# Side-chain recognition between a minibinder and an acyltransferase

The target is an acyltransferase from the Terrabacteria group.

Target sequence: MWSLPTITGQGDVAARLRVGPICRFNVGCFLNLGSSITIGRHVGFGQQVMLLTETHAIGPADYRSGQLTPKPVVIGDGCWIGARATILPGVTIGPGSVVAAGAVVTKDVPPNTLVGGVPARVLRPLPTESGARKAESAPRSPLHEAQP

Starting binder sequence: SSALNIEMDEDDPKEDAYQFAMIAHALAQNELKQGDFEKVEKILEDLEDQAEETDDPEIAELYLKVIRKFRKKMQ

Predicted structure:
């Protein structure tokens, strides 16, 4: 069952969001669009995933939340982002990767890689073989990404 | 020019429609909170374009429900 994600941001927020085909957002996802979020095709999000694109520079001791610093988030094709994962500003998650539930991703994730933990670390590589040999290989979409 | 950058897969039009409507709804809700009625209307125009483009009446009604909801809120 799909649920509305919460989207926040000021200005032309719609222009900063790109979503590929056949993505799934489970209950309670949160997308902060202070900078751009680009999501590829066939990306699945577990419950309460947070995509964050705004942070602050670390300021002086008497006011640590310094200058607002927007940084984009990119989620590659085919990724599975586990429940309650948090993707920090500026992170790119390479295609085919999995973020374990509860992880806080602070750095880019290579393609076809399982990461987990707080902060997230590489746990293991994932197979690069397509799902064509499995029952779910029946084509729903032969197109990868359409461009106008 | 479209207000929404949501790609669709013509091989699965019902899944595409649910995704499009859901994202459009969430974006329109944020713009309404900001009081930016013009941006809400641009999002609704994209929904209208999609409703006119489909020949599936269930898909068209899905988009129209979102449009009606927001136009009522802005009265």
């Amino acid at each position: 069952m799909w649920s509305l994600p919460t989207i926040t941001g000021q200005g032309d927020v719609a222009a900063r969001l790109r979503v590929g085909p056949i993505c799934r957002f489970n209950v309670g996802c949160f997308l902060n669009l202070g900078s751009s979020i680009t999501i590829g095709r066939h990306v699945g999000f577990g419950q309460q995933v947070m995509l964050l694109t705004e942070t602050h520079a670390i300021g002086p001791a008497d006011y640590r939340s310094g200058q607002l610093t927007p940084k984009p988030v990119v989620i590659g094709d085919g990724c599975w982002i586990g429940a309650r994962a948090t993707i920090l500003p500026g992170v790119t998650i390479g295609p085919g990767s999995v973020v374990a539930a509860g992880a806080v991703v602070t750095k880019d994730v290579p393609p076809n890689t399982l990461v987990g933990g707080v902060p997230a670390r590489v746990l293991r590589p994932l197979p690069t073989e397509s799902g064509a040999r499995k029952a779910e290989s029946a084509p729903r979409s032969p197109l990868h990404e359409a461009q106008p | 020019s479209s207000a929404l950058n949501i790609e669709m897969d013509e091989d699965d039009p019902k899944e595409d429609a649910y995704q499009f409507a859901m994202i459009a709804h969430a974006l329109a809700q944020n713009e309404l909170k900001q009081g930016d009625f013009e941006k809400v209307e641009k999002i609704l125009e994209d929904l209208e374009d999609q409703a006119e483009e489909t020949d599936d009446p269930e898909i068209a009604e899905l988009y129209l429900k979102v449009i009606r909801k927001f136009r009522k809120k802005m009265q």

All structures and binding effects described here are predicted by computation, not measured.

## Trial 1: Asp11Arg, Ala26Val and Leu27Phe

The binder's loop residue Asp11 has no steady target contact. In its first helix, Ala26 rests on target Pro5 and Ile7, and Leu27 on target Ile7, Val13, Ala14 and Leu17. With Asp11Arg, Ala26Val and Leu27Phe installed, the binder is predicted to be far inferior.

No reliable bound structure emerges. Enlarging two neighbors on the contact face may crowd it, but no single substitution can be blamed. The starting design remains the running best.

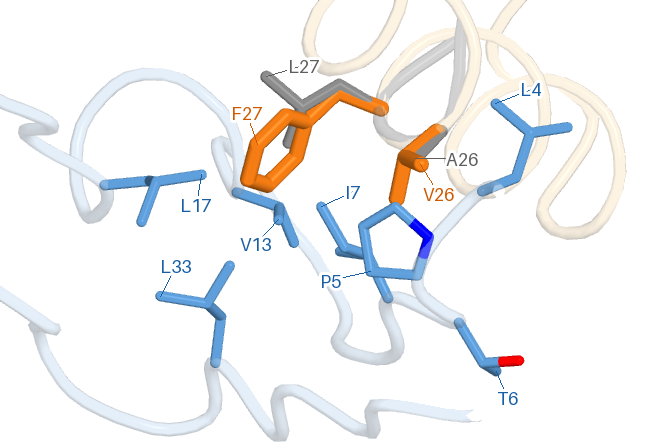
Leu27Phe and Ala26Val are overlaid on the starting design's pose near target Pro5, Ile7, Val13 and Leu17, with old side chains gray, new ones orange and target residues blue. The close-ups each come from a single predicted structure, whose polar contacts are dashed; the text goes by what most predictions agree on, which may be fewer bonds.

## Trial 2: Asp12His

The binder's Asp12, in a loop, only grazes target Ile22. The Asp12His variant is predicted to gain affinity for the target.

Histidine packs against Ile22, and binder Ile23 picks up target Val19. A largely neutral ring probably suits an aliphatic neighbor better than a carboxylate, which prefers water. The variant becomes the running best.

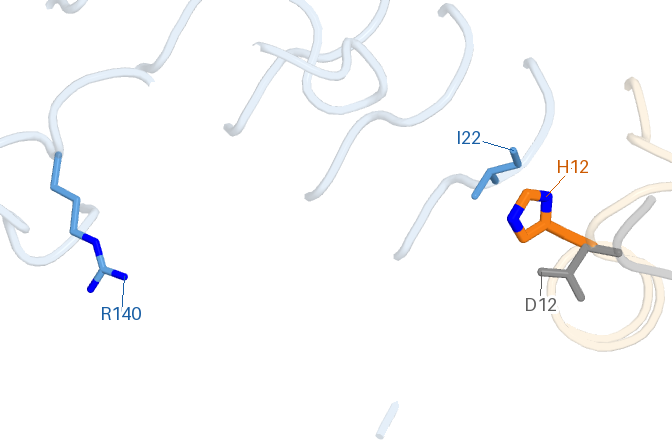
Asp12His is shown with target Ile22 and Arg140.

## Trial 3: Glu7Trp

The binder's loop residue Glu7 lies against target Gly20 and forms a backbone-to-backbone hydrogen bond with target Val19. Carrying Glu7Trp, the binder is predicted to be weaker than the running best.

Tryptophan keeps both interactions and also reaches target Arg18, so the contacts do not explain the loss. Glu7 stays.

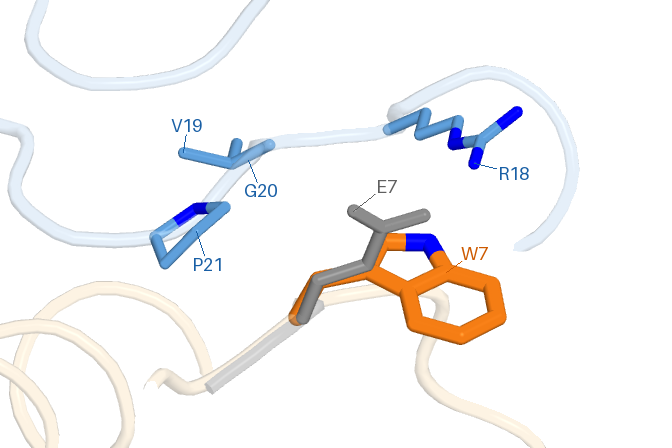
Glu7Trp is shown with target Arg18, Val19, Gly20 and Pro21.

## Trial 4: Asp9Phe

In the same binder loop, Asp9 touches target Pro21 and Ile22 and forms a salt bridge with target Arg41. With Asp9Phe installed, the modelled binder proves far inferior.

The ring lies against Pro21 and Arg41 but no longer meets Ile22. It cannot balance the arginine's charge, and the missing salt bridge is the likely cost. The substitution is dropped.

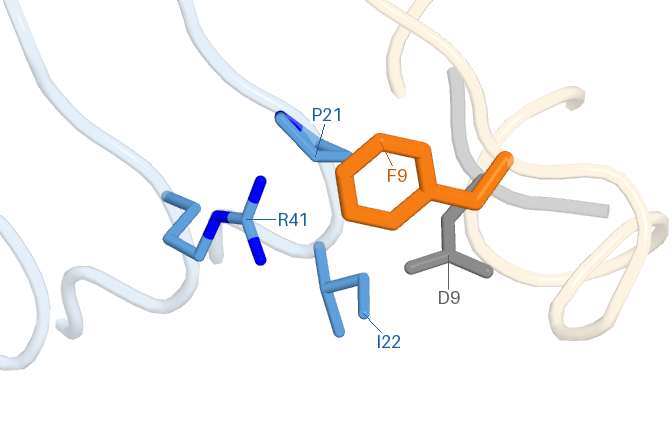
Asp9Phe is shown with target Pro21, Ile22 and Arg41.

## Trial 5: Asp9Leu

Leucine now replaces binder Asp9, the neighbor of target Pro21, Ile22 and Arg41. The Asp9Leu variant is expected to lose affinity, though less severely than Asp9Phe.

Leucine preserves the packing on Pro21 and Ile22, but the salt bridge disappears and binder His12 leaves Ile22. Both hydrophobic replacements give up the charge pair, suggesting that it matters more here than nonpolar surface. Asp9 stays.

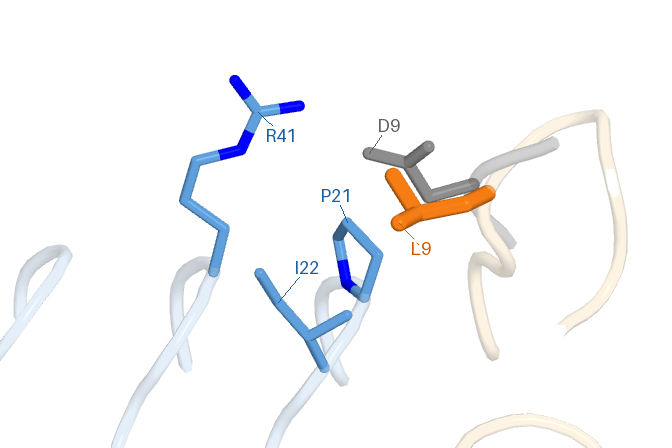
Asp9Leu is shown with target Pro21, Ile22 and Arg41.

## Trial 6: Ile6Gln

The binder's loop residue Ile6 makes only glancing contact with target Val19. Carrying Ile6Gln, the binder is predicted to be much weaker than the running best.

Glutamine's contact is just as faint, but its surroundings shift. Binder Glu7 moves from target Gly20 to Pro21, binder Ile23 loses target Val19, and binder Gln19 gains a hydrogen bond to the backbone of target Ile22. Isoleucine may help position the loop, a role its direct contact would not reveal. It is retained.

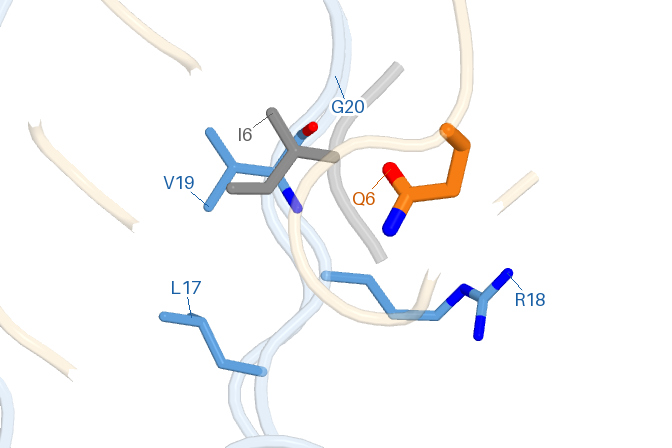
Ile6Gln is shown with target Leu17, Arg18, Val19 and Gly20.

## Trial 7: Ile6Leu, Asp16Phe and Ala26Val

Binder Ile6 brushes target Val19. In the first helix, Asp16 touches target Pro21 and hydrogen-bonds to the backbone of target Ile22, while Ala26 sits against target Leu4, Pro5 and Ile7. With Ile6Leu, Asp16Phe and Ala26Val installed, the binder is computed to be far inferior.

The complex cannot be modelled with confidence, as in trial 1. Ala26Val is common to both and might not fit, but it is never tested alone, and phenylalanine also removes a hydrogen-bonding side chain. None of the three is kept.

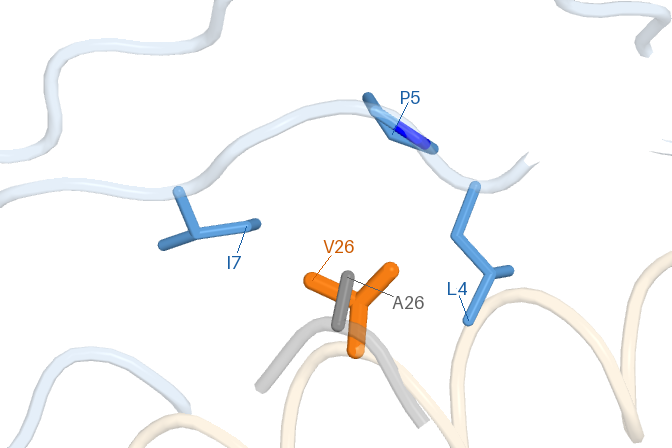
Ala26Val is shown with target Leu4, Pro5 and Ile7.

## Trial 8: Tyr18Lys

Tyr18, in the binder's first helix, packs against target Trp2. The Tyr18Lys variant is predicted to lose affinity.

Lysine finds no lasting partner, and binder Ile23 slips off target Val19. A flexible, charged chain is probably a poor substitute for a flat ring beside the indole. Tyr18 stays.

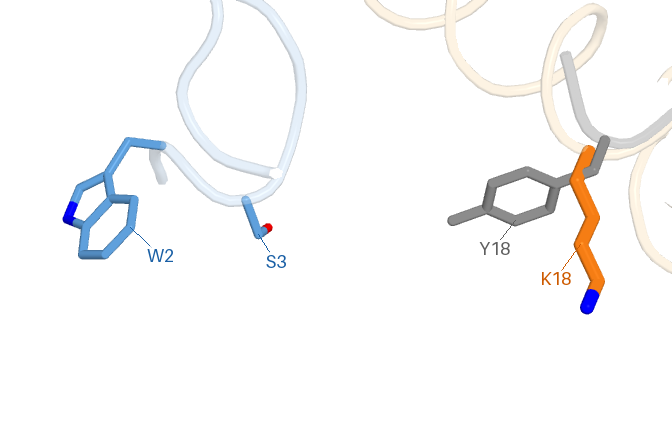
Tyr18Lys is shown with target Trp2 and Ser3.

## Trial 9: His25Tyr

Farther along that helix, binder His25 contacts target Leu4. Carrying His25Tyr, the binder is predicted to be stronger than the running best.

Tyrosine spans target Leu4 and Trp2. Binder Val66 and Lys69 also meet Trp2, and binder Tyr18 hydrogen-bonds to the backbone of target Ser3, although binder Lys39 stops packing on target Asp12. Fuller enclosure of the tryptophan may explain the gain. This variant is the new running best.

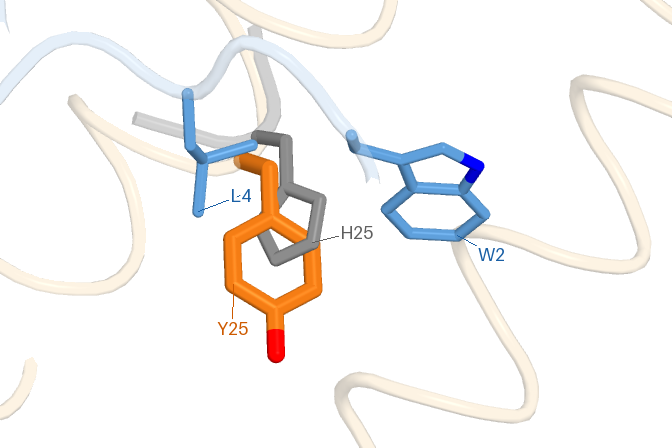
His25Tyr is shown with target Trp2 and Leu4.

## Trial 10: Lys65Arg

Lys65, in the binder's third helix, lies against target Trp2. With Lys65Arg installed, the binder is expected to be about equivalent.

Arginine keeps the positive charge but scarcely reaches the indole, suggesting that this contact contributes little. The running best is unchanged.

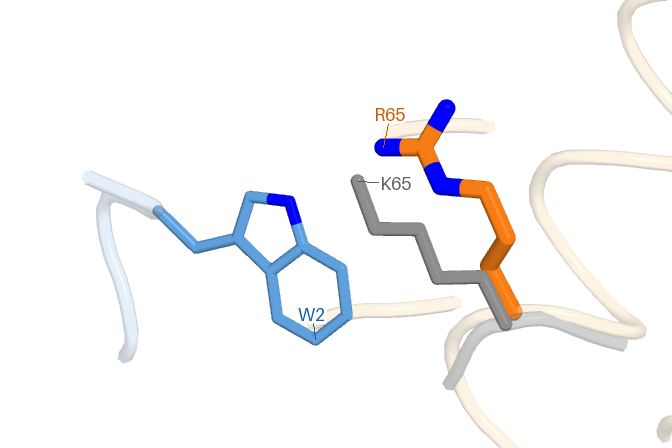
Lys65Arg is shown with target Trp2.

## Trial 11: Lys39Tyr

Lys39, in the binder's second helix, donates a hydrogen bond to the backbone of target Gly11. The Lys39Tyr variant is predicted to lose a great deal of affinity.

Tyrosine packs against target Asp12 and hydrogen-bonds to it, but binder Tyr25, Val66 and Lys69 all lose target Trp2. Removing a positive charge near an aspartate may hurt, as may the looser hold on the tryptophan. Lys39 stays.

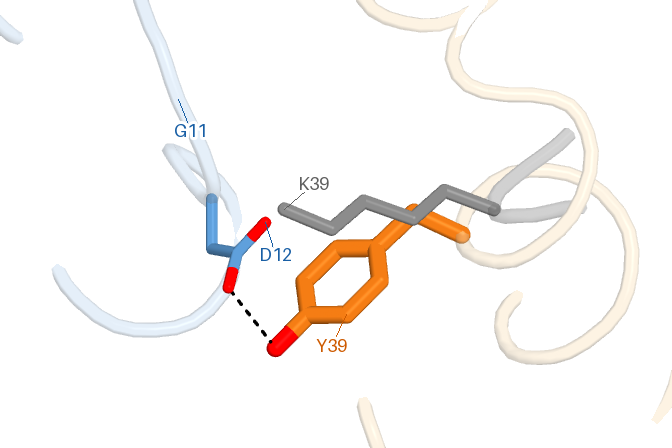
Lys39Tyr is shown with target Gly11 and Asp12.

## Trial 12: Asn5His, Ile23Leu and Glu53Ala

The binder's loop residue Asn5 touches target Arg18 and pairs its backbone with that of target Val19. Ile23, in the first helix, packs on target Val19 and Phe25, while Glu53, in the second, has no steady target contact. Carrying Asn5His, Ile23Leu and Glu53Ala, the binder is predicted to be stronger than the running best.

His5 keeps the old interactions and adds target Ala15, Leu23 has the same partners as isoleucine, and Ala53 makes no steady contact. Binder Leu62 reaches target Trp2, and binder Asn30 trades packing on target Ile7 and Thr8 for a hydrogen bond to the Ile7 backbone. The gain survives binder Glu31 approaching the like-charged target Asp12. Credit cannot be divided among the substitutions, and all three enter the running best.

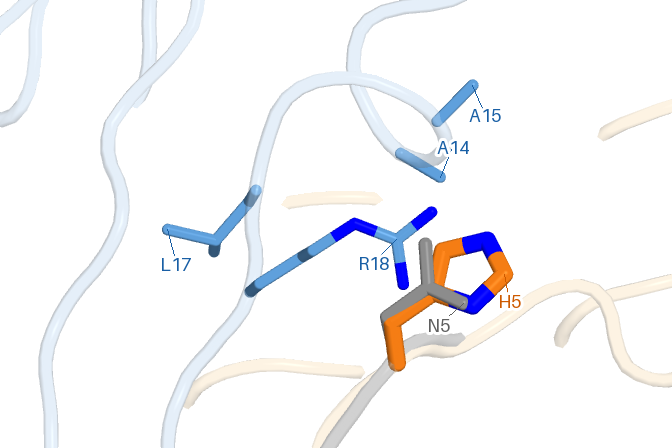
Asn5His is shown with target Ala14, Ala15, Leu17 and Arg18.

## Trial 13: Gln19Met, Glu31Lys and Lys33Gln

All three positions lie in the binder's first helix. Gln19 packs on target Cys23 and Arg24 and hydrogen-bonds to the backbone of target Phe25. Glu31, close to target Asp12, hydrogen-bonds to the backbone of target Val13, and Lys33 has no steady partner. With Gln19Met, Glu31Lys and Lys33Gln installed, the modelled binder proves inferior.

Met19 touches Arg24 and Phe25 without the hydrogen bond, Lys31 bonds to the backbone of target Gly11, and Gln33 remains unengaged. Binder Gln34 loses target Gln10 and Gly11, and binder Tyr25 loses target Trp2. Any relief of charge repulsion is apparently outweighed, and the set is discarded.

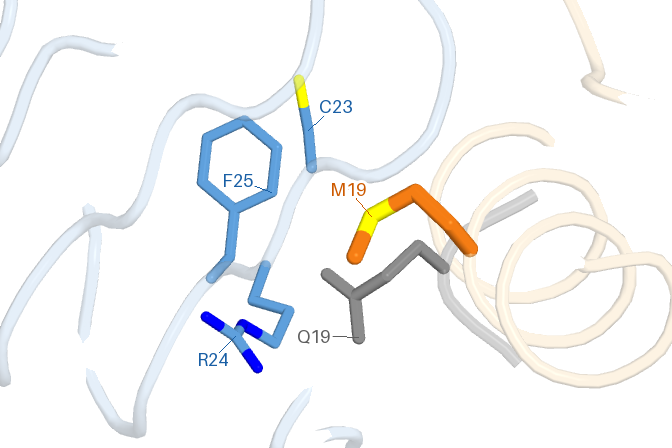
Gln19Met is shown with target Cys23, Arg24 and Phe25.

## Trial 14: Gln19Met

Here the only change is to binder Gln19, with its packing on target Cys23 and Arg24 and its bond to the target Phe25 backbone. The Gln19Met variant is predicted to lose affinity.

Methionine settles against target Val19, Cys23 and Phe25, and binder Met22 gains target Pro5 and Phe25, while binder Lys65 loses target Trp2. The extra packing apparently cannot replace the amide's hydrogen bond, which may also account for part of trial 13. Gln19 stays.

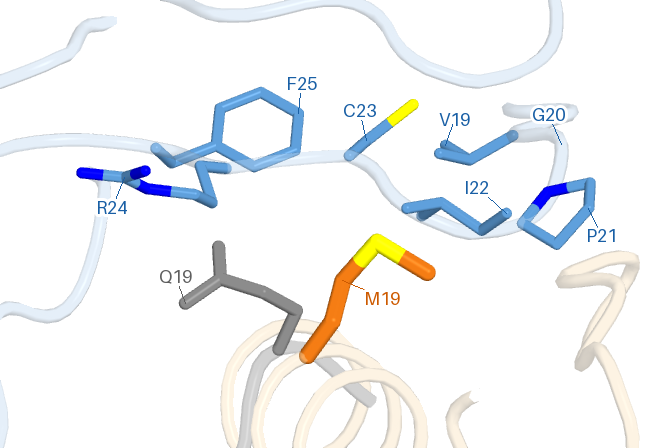
Gln19Met is shown with the target segment from Val19 to Phe25.

## Trial 15: Lys39Tyr

This substitution returns in the current running best, where binder Lys39 packs against target Asp12. Carrying Lys39Tyr, the binder is computed to be weaker, though by less than in trial 11.

Tyrosine still touches Asp12. Binder Tyr25 again loses target Trp2, and binder Asn30 exchanges its bond to the target Ile7 backbone for packing. Both backgrounds thus favor lysine, plausibly for its charge or an indirect effect on the fit around Trp2, and it is retained.

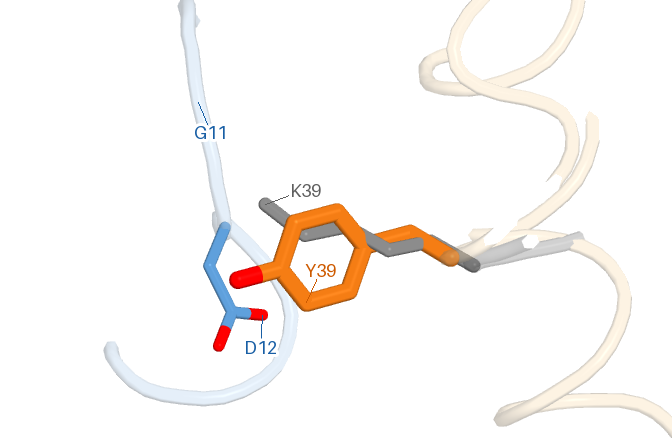
Lys39Tyr is shown with target Gly11 and Asp12.

## Trial 16: Tyr25His

Binder Tyr25, which contacts target Trp2 and Leu4, reverts to its starting identity. With Tyr25His installed, the binder is predicted to be about equivalent.

Histidine touches only Leu4, and binder Lys65 also leaves Trp2. However, binder Tyr18 now packs on Trp2, and binder Met22 gains target Pro5 and Phe25. Such compensation may explain why tyrosine's advantage in trial 9 does not recur here. The running best keeps Tyr25.

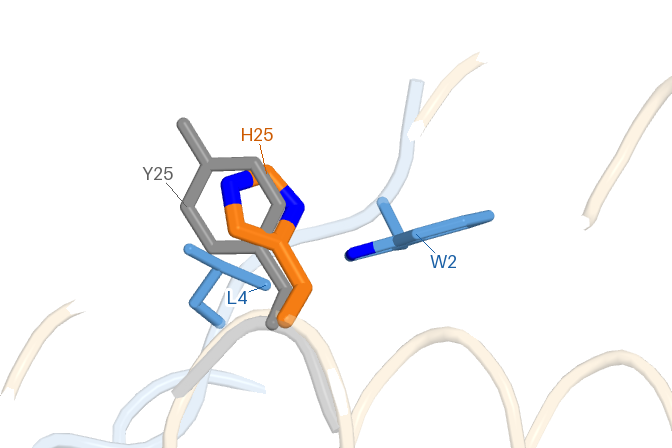
Tyr25His is shown with target Trp2 and Leu4.

## Trial 17: Leu23Phe

Binder Leu23 packs against target Val19 and Phe25. The Leu23Phe variant is expected to lose affinity.

The ring keeps those partners and also reaches target Pro5, Ile7, Leu17 and Leu31. Yet binder Gln19 loses target Arg24, and its hydrogen bond moves from the backbone of target Phe25 to that of Gly20. The bulkier side chain may fill the hydrophobic patch at the expense of its neighbors' fit. Leu23 stays.

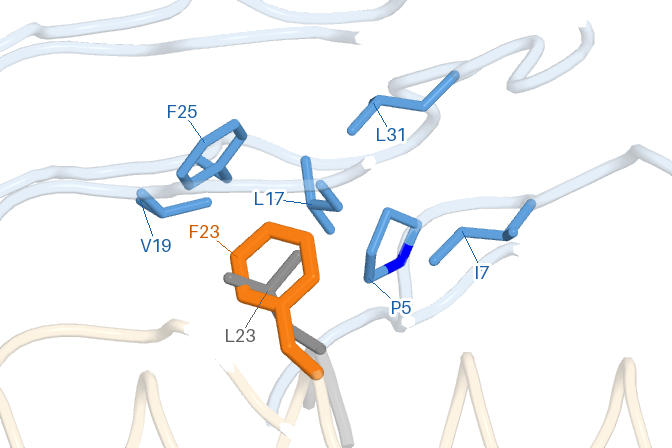
Leu23Phe is shown with target Pro5, Ile7, Leu17, Val19, Phe25 and Leu31.

## Trial 18: Asp16Trp

Asp16, in the binder's first helix, hydrogen-bonds to the backbone of target Ile22. Carrying Asp16Trp, the binder is predicted to be much weaker than the running best.

Tryptophan makes no stable contact. Binder Asp9 loses its salt bridge to target Arg41, and binder Gln19 loses target Arg24 and its bond to Phe25. The small carboxylate probably supports these neighboring interactions, a reading consistent with trial 7, which included Asp16Phe. The substitution is rejected.

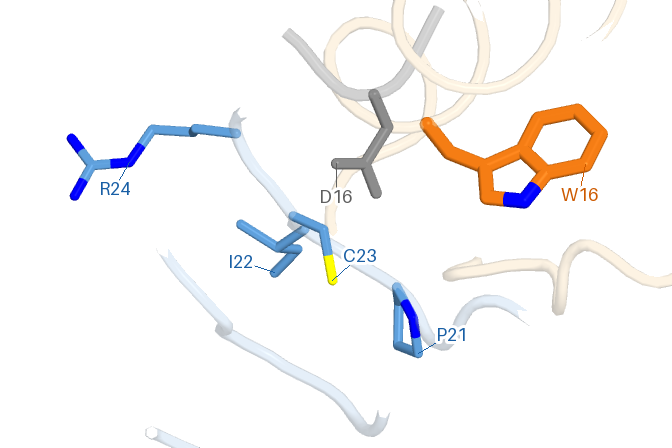
Asp16Trp is shown with target Pro21, Ile22, Cys23 and Arg24.

## What the target asks of a binder

The best design overall comes from trial 12 and carries Asn5His, Asp12His, Ile23Leu, His25Tyr and Glu53Ala. It is predicted to bind far better than the starting design, with a confidently modelled interface.

Final binder sequence: SSALHIEMDEDHPKEDAYQFAMLAYALAQNELKQGDFEKVEKILEDLEDQAEATDDPEIAELYLKVIRKFRKKMQ

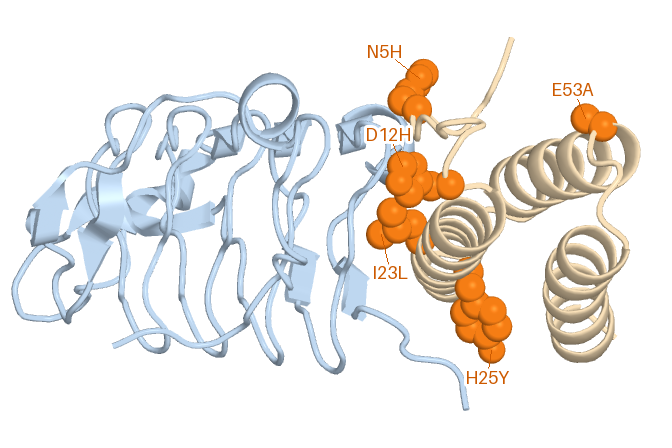
The final complex is shown with the target pale blue, the binder pale orange and side chains that differ from the start as orange spheres.

The predictions favor a binder loop that pairs its backbone with target Val19 through positions 5 and 7, with isoleucine between them and histidine at 12 against target Ile22. They also favor specific polar side chains: binder Asp9 for target Arg41, Asp16 and Gln19 for the target backbone at Ile22 and Phe25, and Lys39 beside target Asp12. Binder Asn30 and Gln34 supply further bonds to the target backbone, though neither is varied.

On the hydrophobic face, the models favor moderate size: binder Leu23 against target Val19 and Phe25 and, less certainly, Ala26 and Leu27 around target Ile7. Target Trp2 and its neighbors are covered by binder Tyr18, Met22, Tyr25 and the third helix. Tyrosine is preferred to lysine at 18, while the final background tolerates histidine at 25.

The predictions argue against trading a salt bridge or a hydrogen bond to the target backbone for hydrophobic bulk, and against aromatic rings at binder positions 7, 9, 16, 23 and 39. A side chain that touches more of this target does not necessarily improve predicted binding.